Client: My target is an MD-2-related lipid-recognition domain-containing protein from Chironomus, and I have a 64-residue helical minibinder for it.

Target: MKGKFASLILFSFIAFVSLTDMKFSRCGDNNIYRGLNCAINRVAIEGCNVNVTKDCSLKRGNNASMVVDFTPDFDAENSTVTIHAITFGEKAWPGMDTNGCKFMTCPIESGVNNTYSYGVQVSYTYPLATVPIRVVFASNNQPKCCFVTKIKIEKSN

Starting binder: MKEEFLKALEKAFETNKETLREMGIYDDILEEYKNMTEEELRDILKIFAPLSEEGKKVYKKYLQ

This is the structural model for those sequences.
Amino acid sequence: MKGKFASLILFSFIAFVSLTDMKFSRCGDNNIYRGLNCAINRVAIEGCNVNVTKDCSLKRGNNASMVVDFTPDFDAENSTVTIHAITFGEKAWPGMDTNGCKFMTCPIESGVNNTYSYGVQVSYTYPLATVPIRVVFASNNQPKCCFVTKIKIEKSN
Amino acid sequence: MKEEFLKALEKAFETNKETLREMGIYDDILEEYKNMTEEELRDILKIFAPLSEEGKKVYKKYLQ
């Protein structure tokens, strides 16, 4: 299985070509996520269809990945990462692999920069809309890092 | 159906309103949905309705 790690490294080098920085905010207006001090340094998406309008959109059928640079304020052997659509009662995005250690360096070390990178093929069943999302890094079922951003999904060509 | 869809969406945004306004996207998202056709909103509702109890309520009403 060492070849899979080498392939992941190659995909990271390819990502240098087309990462789009995303505007994001902390989760301070939600009582569950208030008071978290994990630093979110950058949120970027690879695979955006960016034209002259500055907006990142994801075409159905295309590959996309989200890259999050963060500096934890906690130590943990592992983390779960969940993405929630902030619509109709804030529902977890279906079908994602929530084992965060597959997509970041574990164990997590306080004060040590880390990168979470998660990729999917944009499903043809995803809504053709702008959807606000909350991303939560948790350890021992307790939220540790949190941010809100948006995704926009467009029809395929 | 559109009025009830938008009302349910605003309710879902309520606990995140300041965050979405701080990002500058709250009004833009609502405007996007307001400008959608009933068919477009129905398609979005079909996707989200299985994911939440609020969505199921809205979806059931328009299936009847």

What is the site like?

Consultant: It spans target strands and loops, including a stretch around Phe88, another from Pro127 to Arg134, and a loop carrying Asp29. Every structure and binding outcome here is a model's prediction, with nothing measured in an assay.

Client: Suppose someone swaps in Phe13Pro + Glu22Lys + Leu51Asn on the binder. Is that a predicted upgrade for binding?

Consultant: Yes, an upgrade. In a binder loop, Phe13 lies against target Ile86 and Pro132, while proline meets Gly89. Lys22, in helix 2, trades a hydrogen bond to target Ser25 for a salt bridge with Asp29. Loop residue Asn51 gives up leucine's contact with target Lys91 and hydrogen-bonds to Glu90's backbone. The charge pairing plausibly helps, though no swap is isolated. All three carry into the working design.

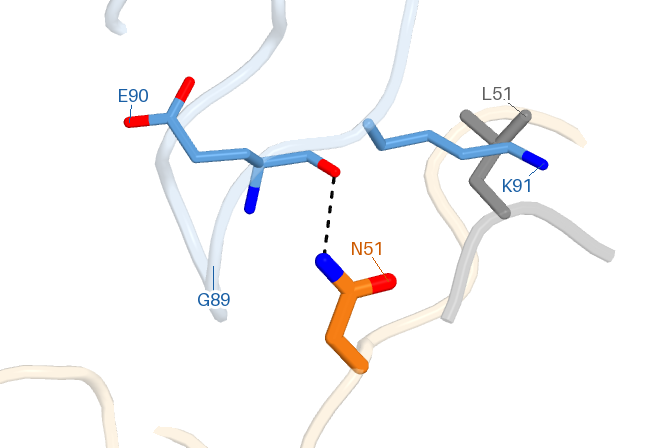
Leu51Asn near target Gly89, Glu90 and Lys91, with the old binder laid onto the new pose, the old side chain gray, the new orange and target residues blue. The close-ups each come from a single predicted structure, whose polar contacts are dashed; a bond that most other predictions lack is treated as absent in the text.

Client: For Pro13Ser + Glu32Asn + Tyr33Lys, which way does predicted binding move?

Consultant: Sharply downward, and the model cannot place the binder reliably. In the working design, Glu32 and Tyr33 of helix 3 both hydrogen-bond to target Thr130's backbone, and Glu32 also bonds to its side chain. Changing both may release that strand, while Ser13 removes proline's rigidity.

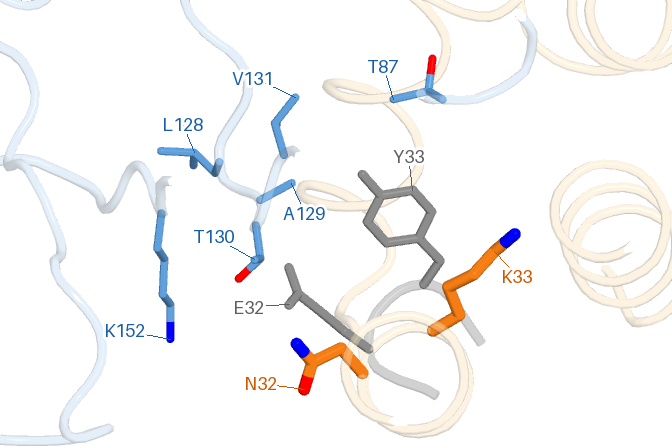
Glu32Asn + Tyr33Lys near target Thr87, Ala129 and Thr130.

Client: Your verdict on Glu32Ser + Pro50Phe: a predicted help, a hindrance, or neither?

Consultant: A major hindrance, with no dependable pose. Serine is probably too short to make glutamate's bonds to target Thr130. Phenylalanine may also crowd the loop where Pro50 rests on target Phe88.

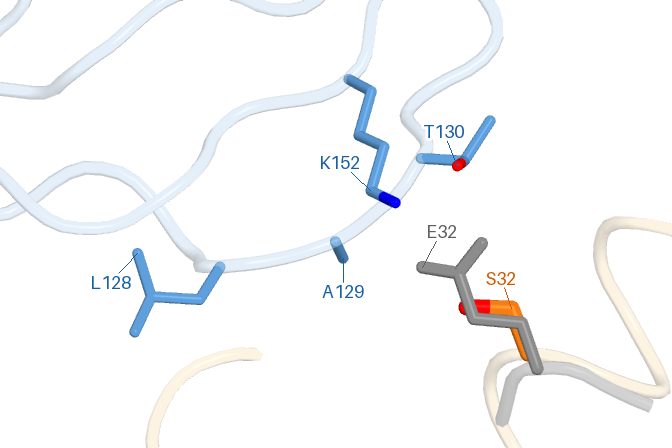
Glu32Ser near target Thr130 and Lys152.

Client: Would Lys22Asn + Asn51Arg be an expected upgrade?

Consultant: No, a downgrade. Asn22 hydrogen-bonds to target Asp29 but, being neutral, cannot keep the salt bridge. Arg51 loses the bond to target Glu90's backbone and finds no lasting partner. Either loss could matter.

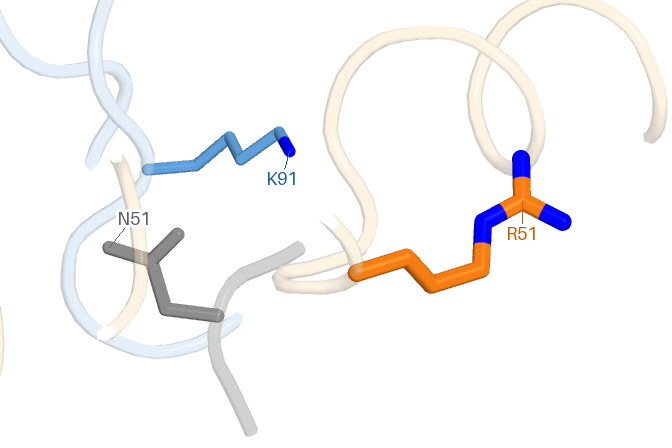
Asn51Arg near target Lys91, with the old binder laid onto the new pose.

Client: Which direction does modelled binding take with Thr19Arg + Phe48Trp?

Consultant: Steeply downward. Thr19, in helix 2, hydrogen-bonds to target Asp29 and touches Val148; arginine drops both and lies against Gly28. A positive charge near Asp29 is apparently not enough. In helix 4, Trp48 keeps phenylalanine's target neighbours, Ala85, Trp93, Pro127 and Val131, though its bulk may shift the binder.

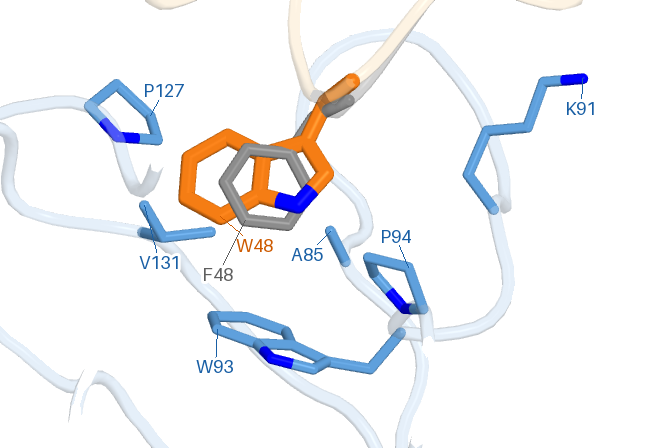
Phe48Trp among target Ala85, Trp93, Pro127 and Val131.

Client: Is Glu18Asp + Glu32Gln + Tyr33Leu predicted to help or hinder?

Consultant: To hinder badly, and the binder's placement becomes uncertain. Asp18, in helix 2, retains a negative charge at a position close to target Asp29. Gln32 loses its charge, and Leu33 lacks the hydroxyl that tyrosine can offer target Thr130's backbone, so that attachment may weaken.

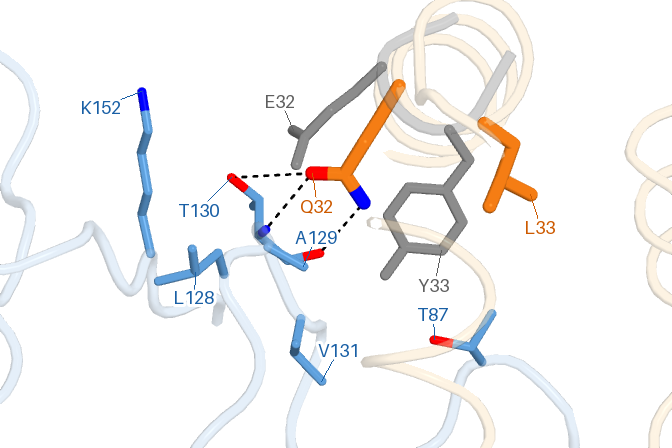
Glu32Gln + Tyr33Leu near target Thr87, Ala129 and Thr130.

Client: Suppose we try Asn16Phe + Glu32Asp + Ala49Phe. An upgrade in the predictions?

Consultant: No, a large downgrade, without a trustworthy pose. Asn16, in helix 2, hydrogen-bonds to target Arg134 and Gly89's backbone, which a phenyl ring cannot do. Asp32 keeps the charge but shortens the reach toward Thr130. Phe49 adds loop bulk where alanine only grazes target Lys91. Any could contribute.

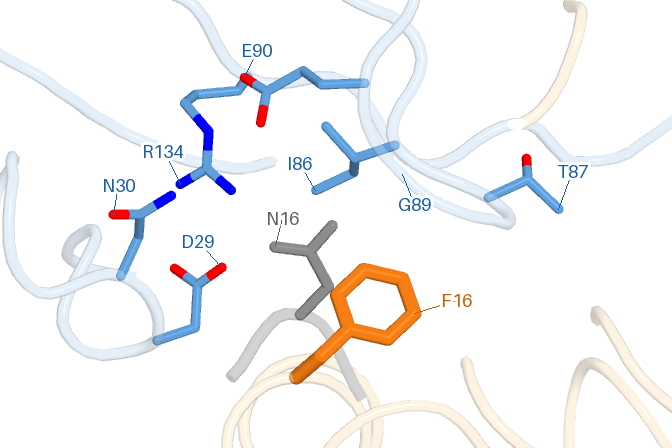
Asn16Phe near target Ile86, Gly89 and Arg134.

Client: And the direction of predicted binding for Leu9His + Thr19Ser + Glu32Arg?

Consultant: Far downward, with the pose unresolved. His9 brings polarity to helix 1, where leucine covers target Thr87 and Phe88. Ser19 lacks the methyl that may supply threonine's contact with target Val148. Arg32 reverses the charge near target Lys152, which could repel it.

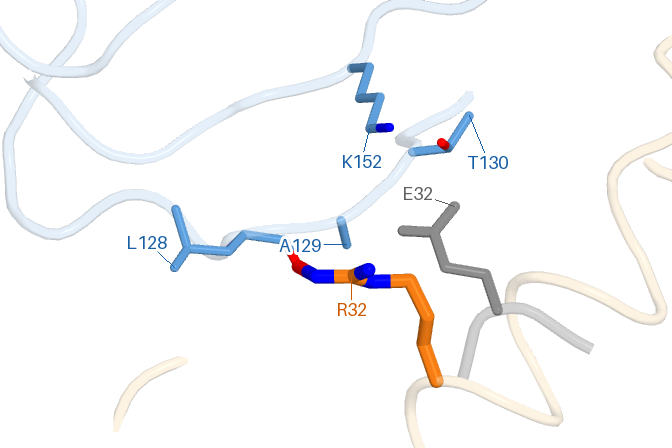
Glu32Arg near target Thr130 and Lys152.

Client: What is the computed verdict on Ala12Glu + Glu18Ala + Glu32Phe?

Consultant: A severe hindrance; no convincing arrangement emerges. Glu12 puts a charge in the loop that touches target Phe88, and Phe32's side chain cannot hydrogen-bond to Thr130. Ala18 removes a likely repulsion with target Asp29, but any benefit is hidden.

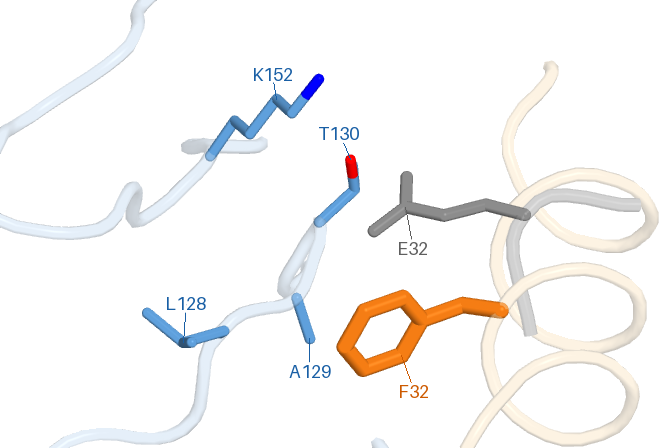
Glu32Phe near target Ala129, Thr130 and Lys152.

Client: Does the model rate Ile25Leu + Glu32Gln an upgrade?

Consultant: No, a large downgrade. In helix 3, Leu25 keeps the contact with target Lys150 and adds Pro132. Gln32 still bonds to Thr130's backbone but loses the bond to its side chain. Binder Leu9, Thr15 and Glu18 also lose contacts. With so mild a companion swap, suspicion falls on position 32, though this step does not isolate it.

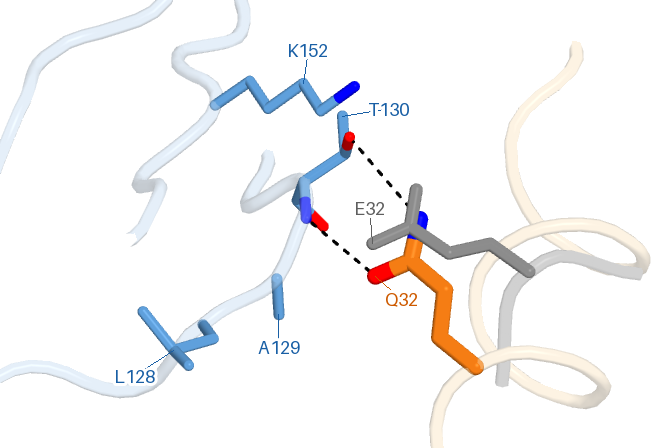
Glu32Gln near target Ala129, Thr130 and Lys152.

Client: Which way is binding expected to go with Ala8Gly + Ala12Leu + Leu20Met?

Consultant: Strongly downward. Gly8 all but loses alanine's contact with target Phe88 and may loosen helix 1. Leu12 reaches target Thr87 as well as Phe88, and Met20 stays on Pro132. Nearby, binder Asn16 and Thr19 lose their hydrogen bonds to Gly89 and Asp29, suggesting that the altered packing displaces helix 2.

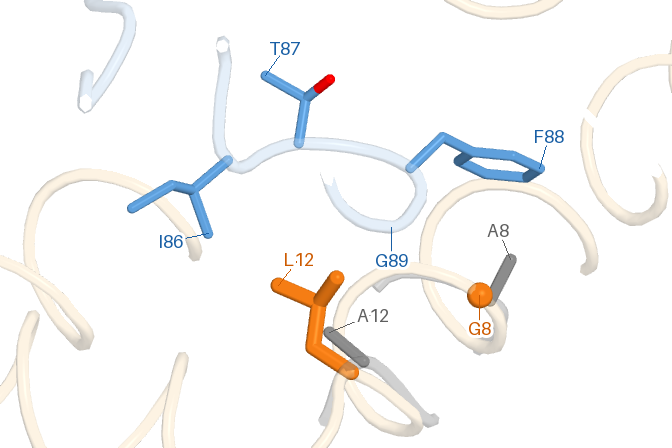
Ala8Gly + Ala12Leu beside target Thr87 and Phe88.

Client: Help, hindrance or neither for modelled binding: Phe48Asn + Pro50Leu?

Consultant: A hindrance. Asn48 touches target Phe88 but abandons Ala85, Trp93, Pro127 and Val131, a nonpolar patch that probably suits a small amide poorly. Leu50 leaves Phe88 and only brushes target Lys91.

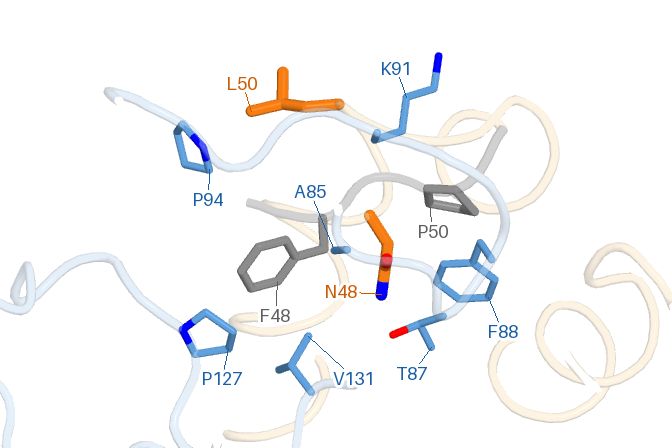
Phe48Asn + Pro50Leu near target Phe88, Lys91, Pro127 and Val131.

Client: Would Pro13Ile + Ile29Met upgrade predicted binding?

Consultant: No, more of a wash. Ile13 exchanges target Gly89 for Ile86 and Thr87. Met29, in helix 3, keeps target Pro132 but loses Thr130. Binder Asn51 gains a backbone bond with Phe88 while Asn16 loses its bond to Gly89, so gains and losses may cancel. The working design stays as it is.

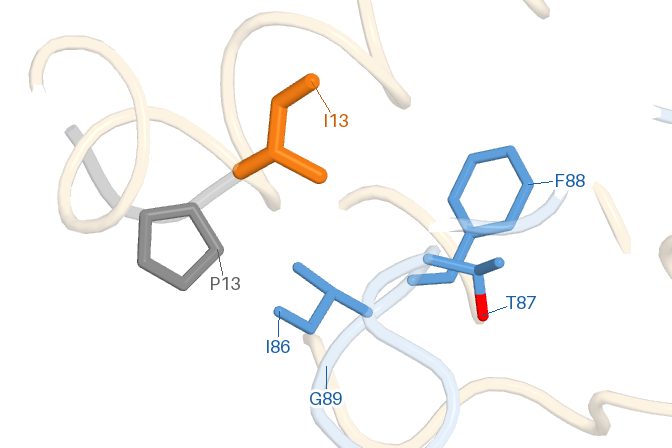
Pro13Ile near target Ile86, Thr87 and Gly89.

Client: For Ile44Val + Leu45Phe, what direction does the model give?

Consultant: Upward: predicted binding improves. Both sit in helix 4. Val44 keeps target Pro127 and trades Ala129 for Phe88, while position 45 has no persistent target contact before or after. Binder Leu20 gains Ile86 and Tyr33 gains Phe88, although helix 1 loses contacts. The helices may be settling differently against the target. Both swaps join the working design.

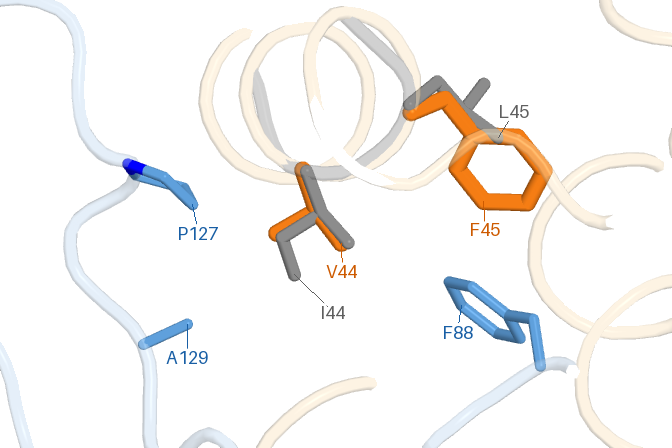
Ile44Val + Leu45Phe near target Phe88, Pro127 and Ala129.

Client: Your predicted verdict on Asp43Asn + Phe48Leu + Val58Phe?

Consultant: A help. Leu48 keeps target Phe88, Pro127 and Val131 while releasing Ala85 and Trp93. Asn43, also in helix 4, loses aspartate's contact with Pro127, and position 58, in helix 5, makes no stable contact either way. Binder Ala8 and Leu9 regain Phe88 and Thr87, respectively. Leucine may fit more easily, but the contacts do not settle the cause. All three carry forward.

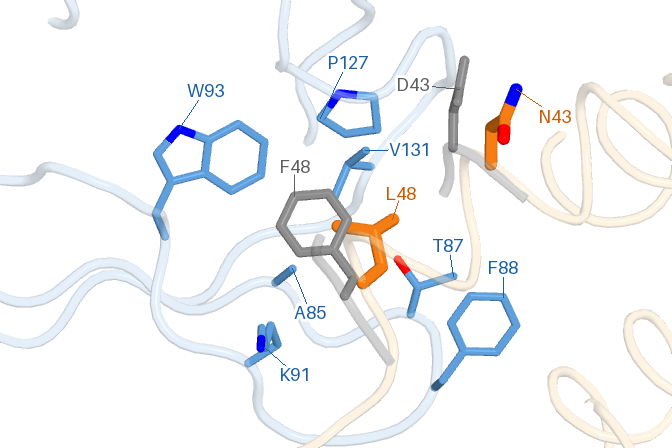
Phe48Leu + Asp43Asn near target Phe88, Trp93, Pro127 and Val131.

Client: Suppose someone swaps in Pro13Asp + Asp28Ser. A computed upgrade?

Consultant: No, a downgrade. Asp13 loses proline's contact with target Gly89, and binder Asn16 loses its bond to Ile86's backbone. Position 28, in helix 3, has no lasting target partner with either residue. A charged, more flexible residue at 13 may position the loop less well.

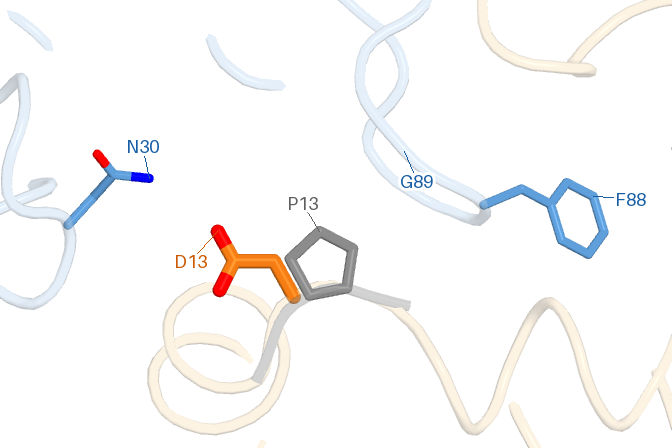
Pro13Asp near target Asn30, Phe88 and Gly89.

Client: Which design comes out best overall?

Consultant: The one carrying Phe13Pro + Glu22Lys + Asp43Asn + Ile44Val + Leu45Phe + Phe48Leu + Leu51Asn + Val58Phe. Its predicted binding is far better than the start's, and its modelled interface is confident.

Final binder: MKEEFLKALEKAPETNKETLRKMGIYDDILEEYKNMTEEELRNVFKILAPNSEEGKKFYKKYLQ

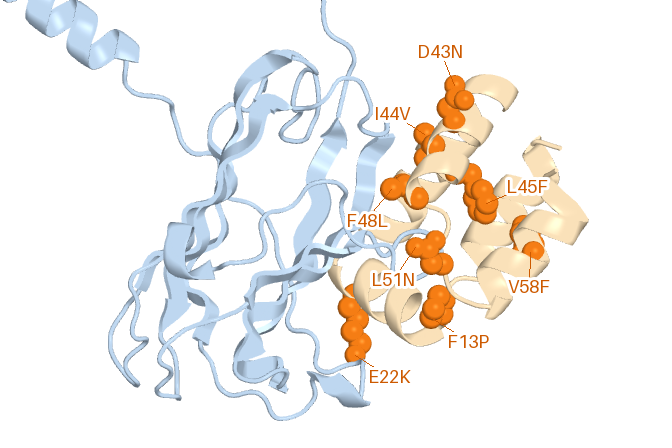
The whole final complex, with the target pale blue, the binder pale orange and side chains that differ from the start as orange spheres.

Client: So what does this target want from a binder?

Consultant: The predictions favor nonpolar packing flanked by well-placed polar groups, though every step combines swaps, so single-position preferences are inferences. In the final model, binder Ala8, Leu9, Ala12, Phe45 and Pro50 surround target Phe88. Leu48 reaches Phe88, Pro127 and Val131, while Leu20 and Ile29 cover Pro132. Position 48 appears to suit leucine or phenylalanine, and position 13 proline or isoleucine.

Among polar groups, they favor Glu32 and Tyr33 bonding to target Thr130, with Glu32 also forming a salt bridge to Lys152 in the final model. Every variant replacing Glu32 is predicted to bind far worse, even with aspartate or glutamine. They also favor Asn16 at target Arg134, Thr19 and Lys22 at Asp29, and Asn51 beside Glu90 and Lys91.

They weigh against combinations that disturb those bonds, put polar or charged residues at 9, 12, 13 or 48, or add bulk at 12, 19, 49 or 50.